# Designing a nanobody against archaeal ribosomal protein uL23

The chosen site on uL23, a protein of the large ribosomal subunit in Archaea, posed a mixed chemical problem. Methionines, aromatic rings and a proline lay among lysines and exposed backbone groups, spread over strands, helices and loops. A binder had to cover nonpolar surface while providing for the polar groups beside it.

Every structure and binding effect described here was computed, and none was measured.

Target sequence: MALIKYPITTEKAIGMIELQNKIVFVVDKSATKPGVKEEVEKTFGVKVAQVNILITPKGQKRAYVKLAKGFSADEVAAKMGVA

Starting nanobody: QVQLVESGGGLVRTGGSLRLSCAASGSLSRMKFMKWYRQAPGLQREWIATIFMNGQPDYASSVEGRFTGSRENEETVYLYLNNLEPEDTAVYYCEVIDISTGETYWGQGTQVTVSS

Residues were numbered sequentially along each chain, without an antibody numbering scheme. Each candidate was made from, and compared with, the best design so far, called the reference. All substitutions were in the binder.

## 1. F52A

In the starting design, binder Phe52 of CDR2 rested against target Met1, Thr43, Phe44 and Met80. Replacing it with alanine was predicted to impair binding severely, and the reference was kept. No reliable pose emerged. A methyl group probably could not cover the largely nonpolar patch that the ring had spanned.

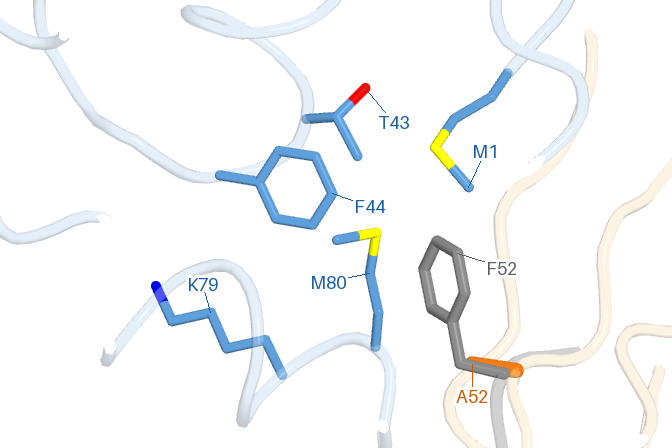
F52A with target Met1, Thr43, Phe44, Lys79 and Met80, showing the old side chain in gray, the new one in orange and the target residues in blue. These views use one predicted model apiece and draw its polar contacts as dashes; only those that persist from model to model count as bonds in the text.

## 2. N54D

Binder Asn54, also in CDR2, hydrogen-bonded to the backbone of target Ala78 and Lys79 and touched Gly81. With aspartate there, the modelled interface improved, and this candidate became the reference.

Asp54 formed a salt bridge with target Lys79, against which binder Phe52 now also lay. Binder Thr50 gained a hydrogen bond to the backbone of target Met1, while binder Lys35 lost touch with target Lys5. The likely benefit was a negative charge placed beside the lysine with almost no change in size.

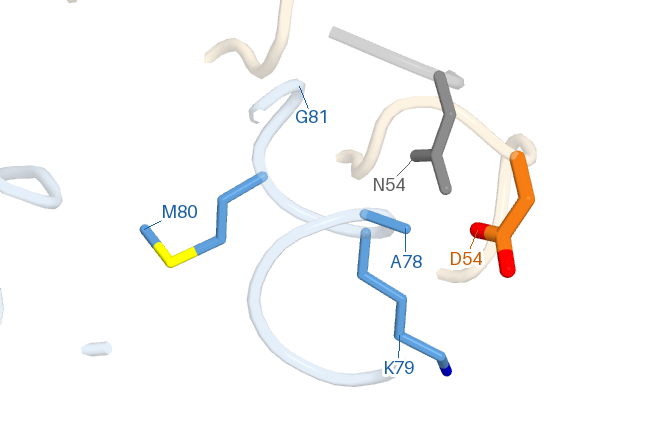
N54D beside target Ala78, Lys79, Met80 and Gly81.

## 3. M53F and I99L

Binder Met53 in CDR2 touched target Lys79 and Gly81 and shared a backbone hydrogen bond with Lys79. Binder Ile99 in CDR3 contacted target Thr9, Gly81 and Val82, and its backbone bonded to Thr9. The double substitution underperformed badly in silico and was dropped.

Phe53 retained only Gly81, and the salt bridge from binder Asp54 disappeared. Leu99 kept the Thr9 bond but otherwise leaned on target Pro7. The ring may have disturbed the approach to Lys79, although the altered branching at position 99 could also have been responsible.

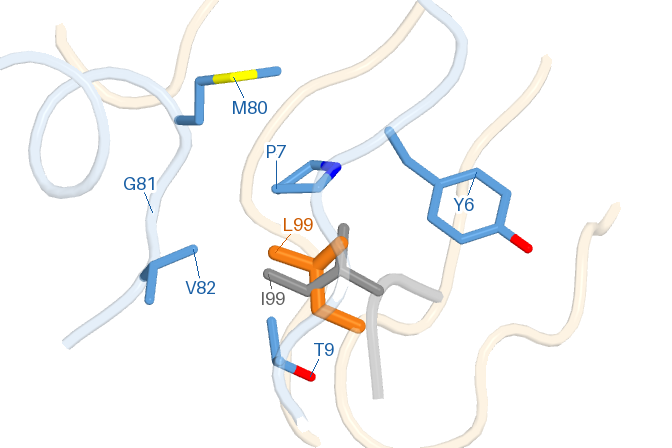
I99L among target Tyr6, Pro7, Thr9, Met80, Gly81 and Val82.

## 4. F52E and D58T

Binder Phe52 covered target Met1, Thr43, Phe44, Lys79 and Met80, while Asp58 in CDR2 bonded to the Met1 backbone and touched Thr43. Predicted binding fell sharply, leaving the reference in place. The complex could not be modelled with confidence. Burying a carboxylate in a nonpolar patch seemed the likelier cost, but the substitutions were not separated.

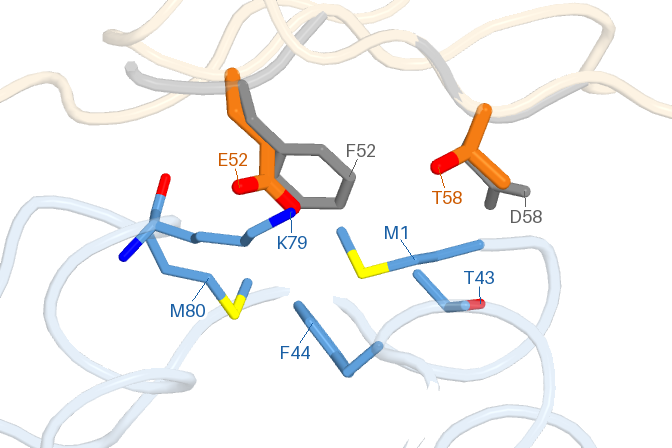
F52E and D58T laid onto the earlier design's pose, with target Met1, Thr43, Phe44, Lys79 and Met80.

## 5. D54N and I99A

Binder Asp54 supplied the salt bridge to target Lys79, and Ile99 reached target Thr9, Gly81 and Val82. This candidate was expected to be a much weaker binder and was set aside.

It had no dependable pose. Restoring Asn54 made it the starting design plus I99A, and that design had formed an interface. Losing the isoleucine's bulk therefore probably mattered in addition to losing the charge.

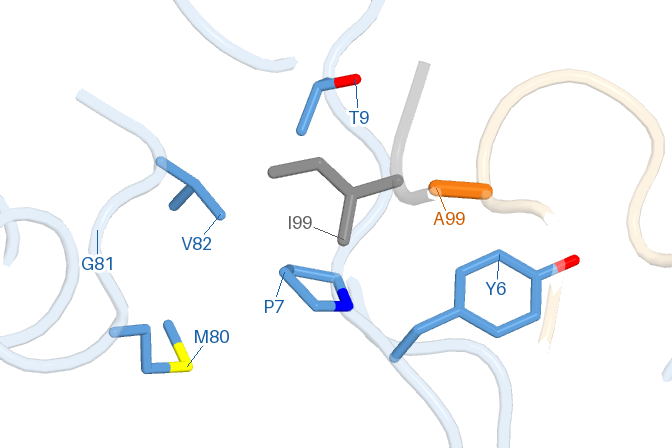
I99A with target Tyr6, Pro7, Thr9, Met80, Gly81 and Val82.

## 6. F52M and D54G

These substitutions replaced the binder's ring near target Phe44 and its carboxylate paired with target Lys79. The modelled interface deteriorated greatly, so neither was carried forward.

Met52 still reached target Met1, Phe44 and Met80, but not Thr43 or Lys79. Gly54 offered Lys79 only a backbone hydrogen bond, and binder Met53 lost its hold on that residue. Reduced coverage, the missing charge and a more flexible loop could each have contributed.

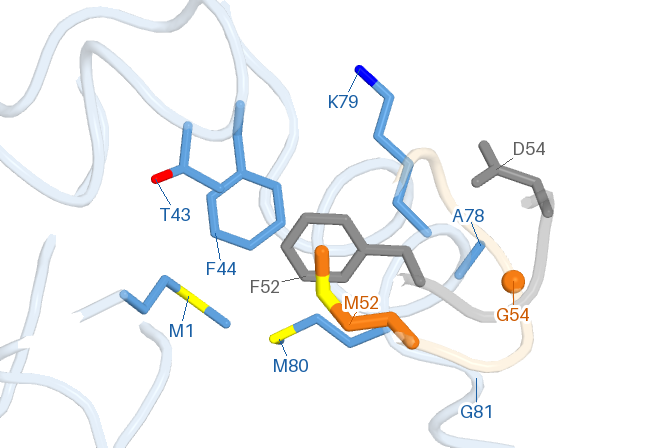
F52M and D54G near target Met1, Thr43, Phe44, Lys79 and Met80.

## 7. S100F

Binder Ser100 in CDR3 only grazed target Thr9. With phenylalanine, predicted binding was essentially unchanged, and the reference stood.

The ring settled against Thr9, but binder Phe52 lost target Met80 and binder Met53 lost target Lys79. Gains at the rim may have been offset by these losses along CDR2.

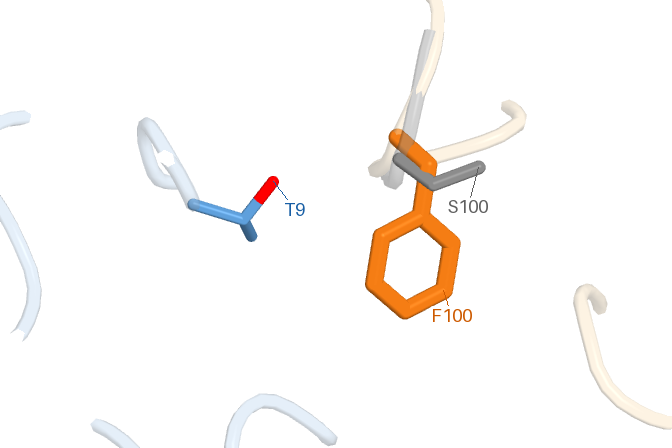
S100F next to target Thr9.

## 8. M53V and G102E

Binder Met53 lay against target Lys79 and Gly81, and Gly102 in CDR3 made only faint contact with target Tyr6. The candidate outperformed the reference in silico and replaced it.

Val53 preserved the backbone bond to Lys79 and nestled against target Lys79 and Met80. Glu102 lay along Tyr6 and hydrogen-bonded to both that residue and target Gln60, although binder Thr50 lost its bond to target Met1. A compact side chain in CDR2 and a longer polar reach from CDR3 were both plausible gains, and neither could be credited alone.

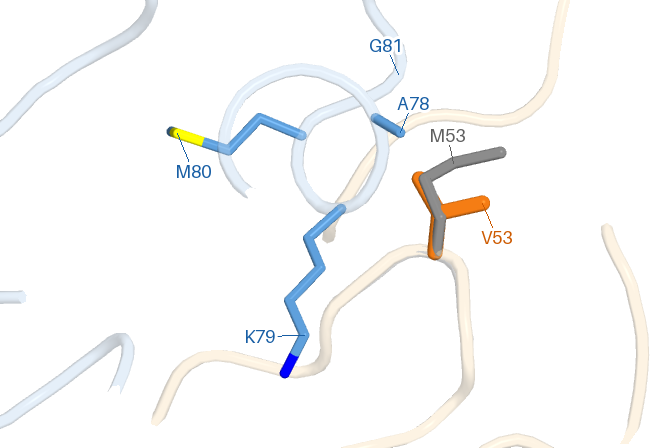
M53V beside target Ala78, Lys79, Met80 and Gly81.

## 9. D58S and I97V

Binder Asp58 bonded to the backbone of target Met1 and touched Thr43, while Ile97 in CDR3 rested on target Tyr6. Together the substitutions were predicted to improve binding, and the candidate became the reference.

Ser58 merely brushed Thr43, Val97 kept the Tyr6 contact, and binder Thr50 recovered its bond to the Met1 backbone. Removing the aspartate may have let Thr50 take over that role, but the contacts did not establish which substitution helped.

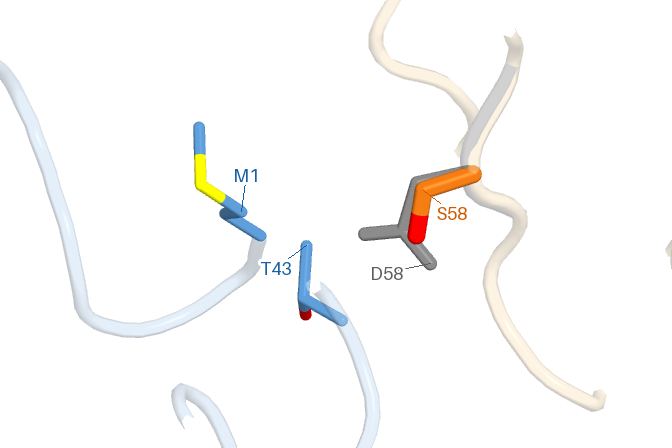
D58S with target Met1 and Thr43.

## 10. F33W

Binder Phe33 in CDR1 sat against target Tyr6, Pro7 and Met80. Tryptophan made the modelled interface deteriorate markedly and was not adopted.

Trp33 reached the same residues, but binder Thr50 came away from target Met1 and binder Phe52 from target Met80. The larger ring probably displaced its neighbours from a surface that was already well filled.

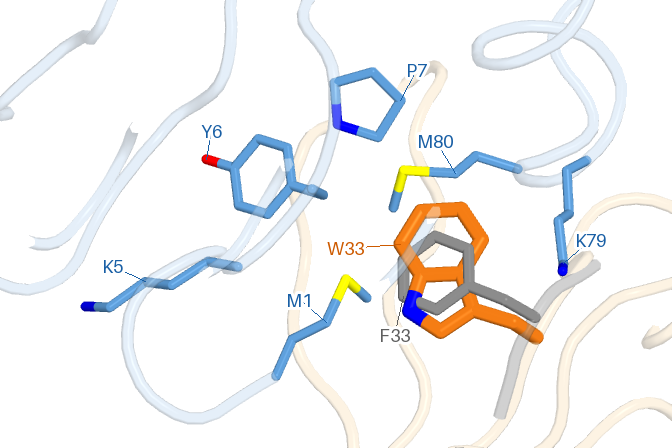
F33W near target Met1, Lys5, Tyr6, Pro7, Lys79 and Met80.

## 11. F33D and S100N

Binder Phe33 covered target Tyr6, Pro7 and Met80, whereas Ser100 scarcely met target Thr9. The pair fell far short of the reference in silico and was discarded.

No convincing pose was found. Since position 100 had tolerated a much larger residue, suspicion fell on putting a short, charged side chain against nonpolar surface at position 33, though this was not tested alone.

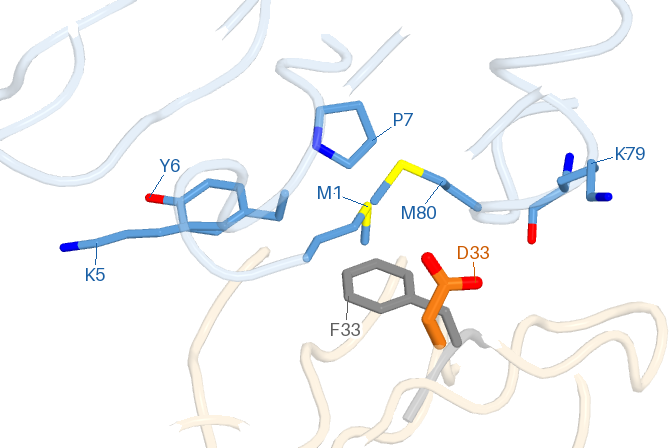
F33D laid onto the earlier design's pose, with target residues including Tyr6, Pro7 and Met80.

## 12. T50L and I99V

Binder Thr50 in CDR2 touched target Met1 and bonded to its backbone. Binder Ile99 now contacted target Pro7, Thr9 and Val82. Predicted binding was greatly reduced, and the reference remained.

Leu50 touched Met1 but had no hydroxyl to bond with it. Val99 kept its backbone bond to Thr9 yet no longer reached Val82, and binder Phe52 lost target Met1 and Met80. Either substitution might have loosened the fit.

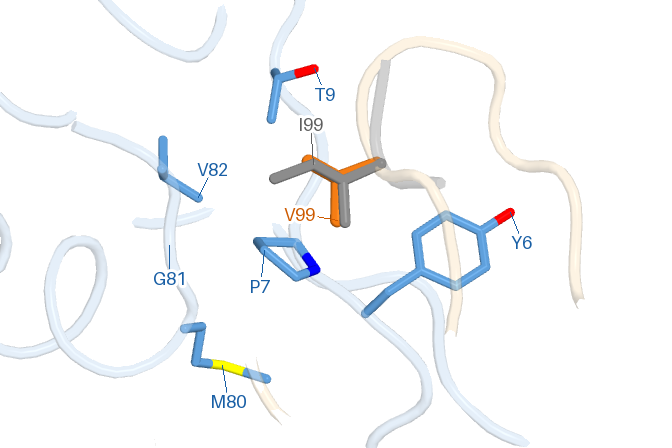
I99V among target Tyr6, Pro7, Thr9, Met80, Gly81 and Val82.

## 13. T50V and E102L

Both old side chains made hydrogen bonds, binder Thr50 to the target Met1 backbone and binder Glu102 to target Tyr6 and Gln60. The candidate was expected to be a weaker binder and was not retained.

Val50 and Leu102 still touched Met1 and Tyr6, respectively, but the bonds were gone. Nonpolar contact apparently did not make up for them, though the cost could not be divided between the positions.

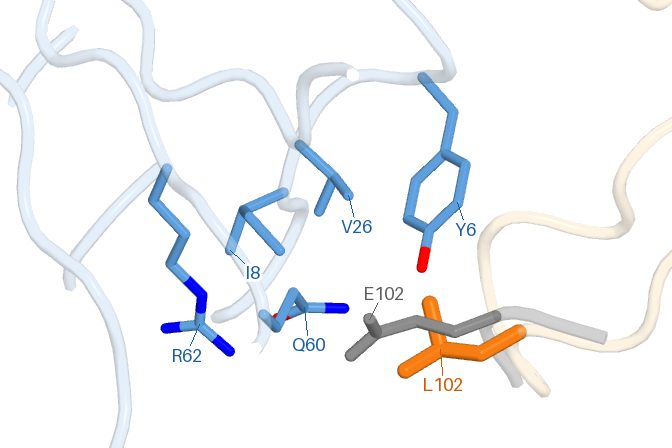
E102L with target Tyr6, Ile8, Val26, Gln60 and Arg62.

## 14. T50R and D54T

Binder Thr50 engaged the backbone of target Met1, and Asp54 paired with target Lys79. Replacing both was predicted to impair binding heavily, so the reference was unchanged.

The pose could not be determined reliably. Arginine may have been too large beside the target's N-terminus, while threonine could not provide the salt bridge.

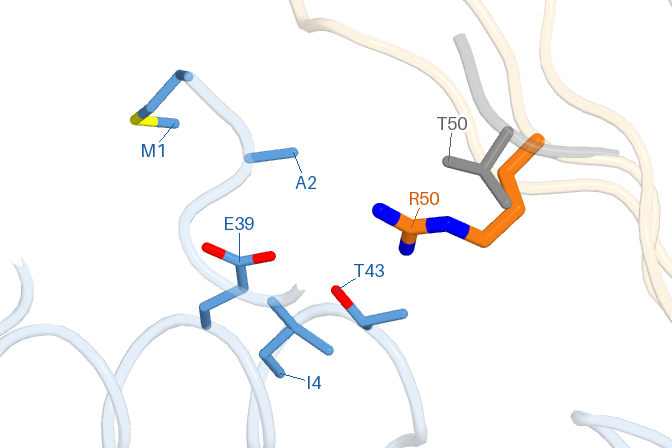
T50R near target Met1, Ala2, Ile4, Glu39 and Thr43.

## 15. V53E

Binder Val53 lay against target Lys79 and Met80 and shared a backbone bond with Lys79. Glutamate underperformed in silico, and valine was kept.

Glu53 held the backbone bond but lost the packing, and binder Asp54 lost its salt bridge. An adjacent negative charge may have repelled the aspartate while suiting Met80 poorly. Proximity to a lysine was evidently not enough to favour an acid.

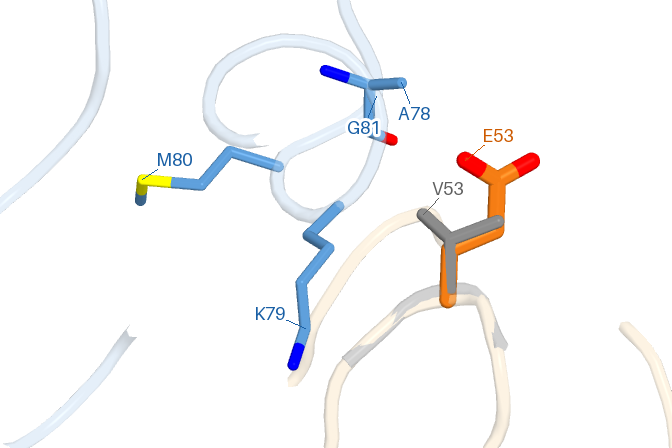
V53E beside target Ala78, Lys79, Met80 and Gly81.

## 16. V97I and I99V

Binder Val97 rested on target Tyr6, and Ile99 spanned target Pro7, Thr9 and Val82. When the two residue types were exchanged, the modelled interface deteriorated, and the exchange was not kept.

Ile97 still touched Tyr6, Val99 again fell short of Val82, and binder Glu102 lost its bond to target Gln60. This suggested that the extra carbon was more useful at position 99, although the effects were not isolated.

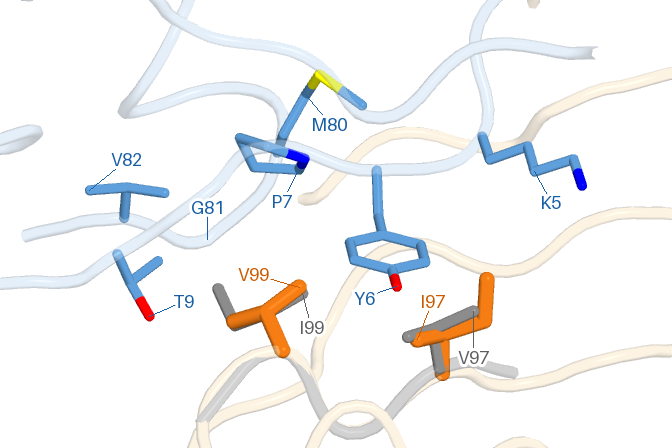
V97I and I99V with target Lys5, Tyr6, Pro7, Thr9 and Val82.

## 17. K35M

Binder Lys35 in CDR1 hydrogen-bonded to the backbone of target Ile4. With methionine, predicted binding dropped steeply, and the reference was retained.

The pose shifted. Met35 met target Tyr6, while binder Thr50 and framework Trp47 moved from target Met1 to Lys5. The lysine's amino group had probably helped fix the binder's alignment, which a nonpolar chain of similar length could not do.

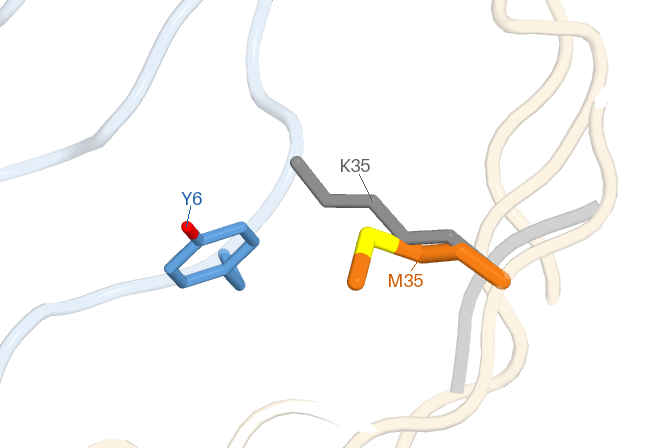
K35M with target Tyr6, with the old binder laid onto the new pose.

## The final design

Candidate 9 was the best overall, carrying M53V, N54D, D58S, I97V and G102E. It was expected to be a far stronger binder than the starting nanobody, and its interface was modelled with confidence.

Final sequence: QVQLVESGGGLVRTGGSLRLSCAASGSLSRMKFMKWYRQAPGLQREWIATIFVDGQPSYASSVEGRFTGSRENEETVYLYLNNLEPEDTAVYYCEVVDISTEETYWGQGTQVTVSS

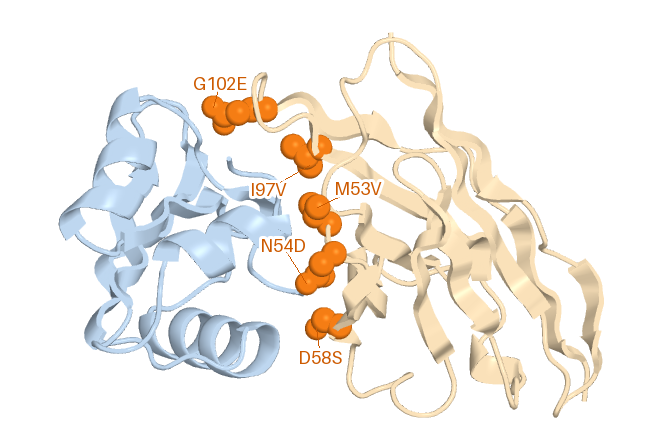
The whole final complex, with the target in pale blue, the binder in pale orange and the side chains that differ from the start as orange spheres.

## What the predictions favoured

The predictions favoured a closely fitted nonpolar core. Binder Phe52 covered target Met1, Phe44 and Met80, Phe33 covered target Tyr6, Pro7 and Met80, and Ile99 reached target Pro7, Thr9 and Val82. Compact valines at binder positions 53 and 97 fitted beside target Met80 and Tyr6, while framework Trp47 rested on target Met1 and Ala2.

Around this core, they favoured specific polar partners. Binder Asp54 paired with target Lys79, which also received a hydrogen bond from binder Gln56. Binder Lys35 and Thr50 bonded to the backbone of target Ile4 and Met1, and binder Glu102 to target Tyr6 and Gln60. A small serine sufficed at binder position 58, and added bulk at 100 brought no predicted gain.

The clearest things to avoid in the binder were alanine at 52, tryptophan at 33, glutamate at 53 and methionine at 35. Paired substitutions also argued, less directly, against charging either core phenylalanine, shortening or reshaping Ile99, and removing the polar groups at 50, 54 and 102.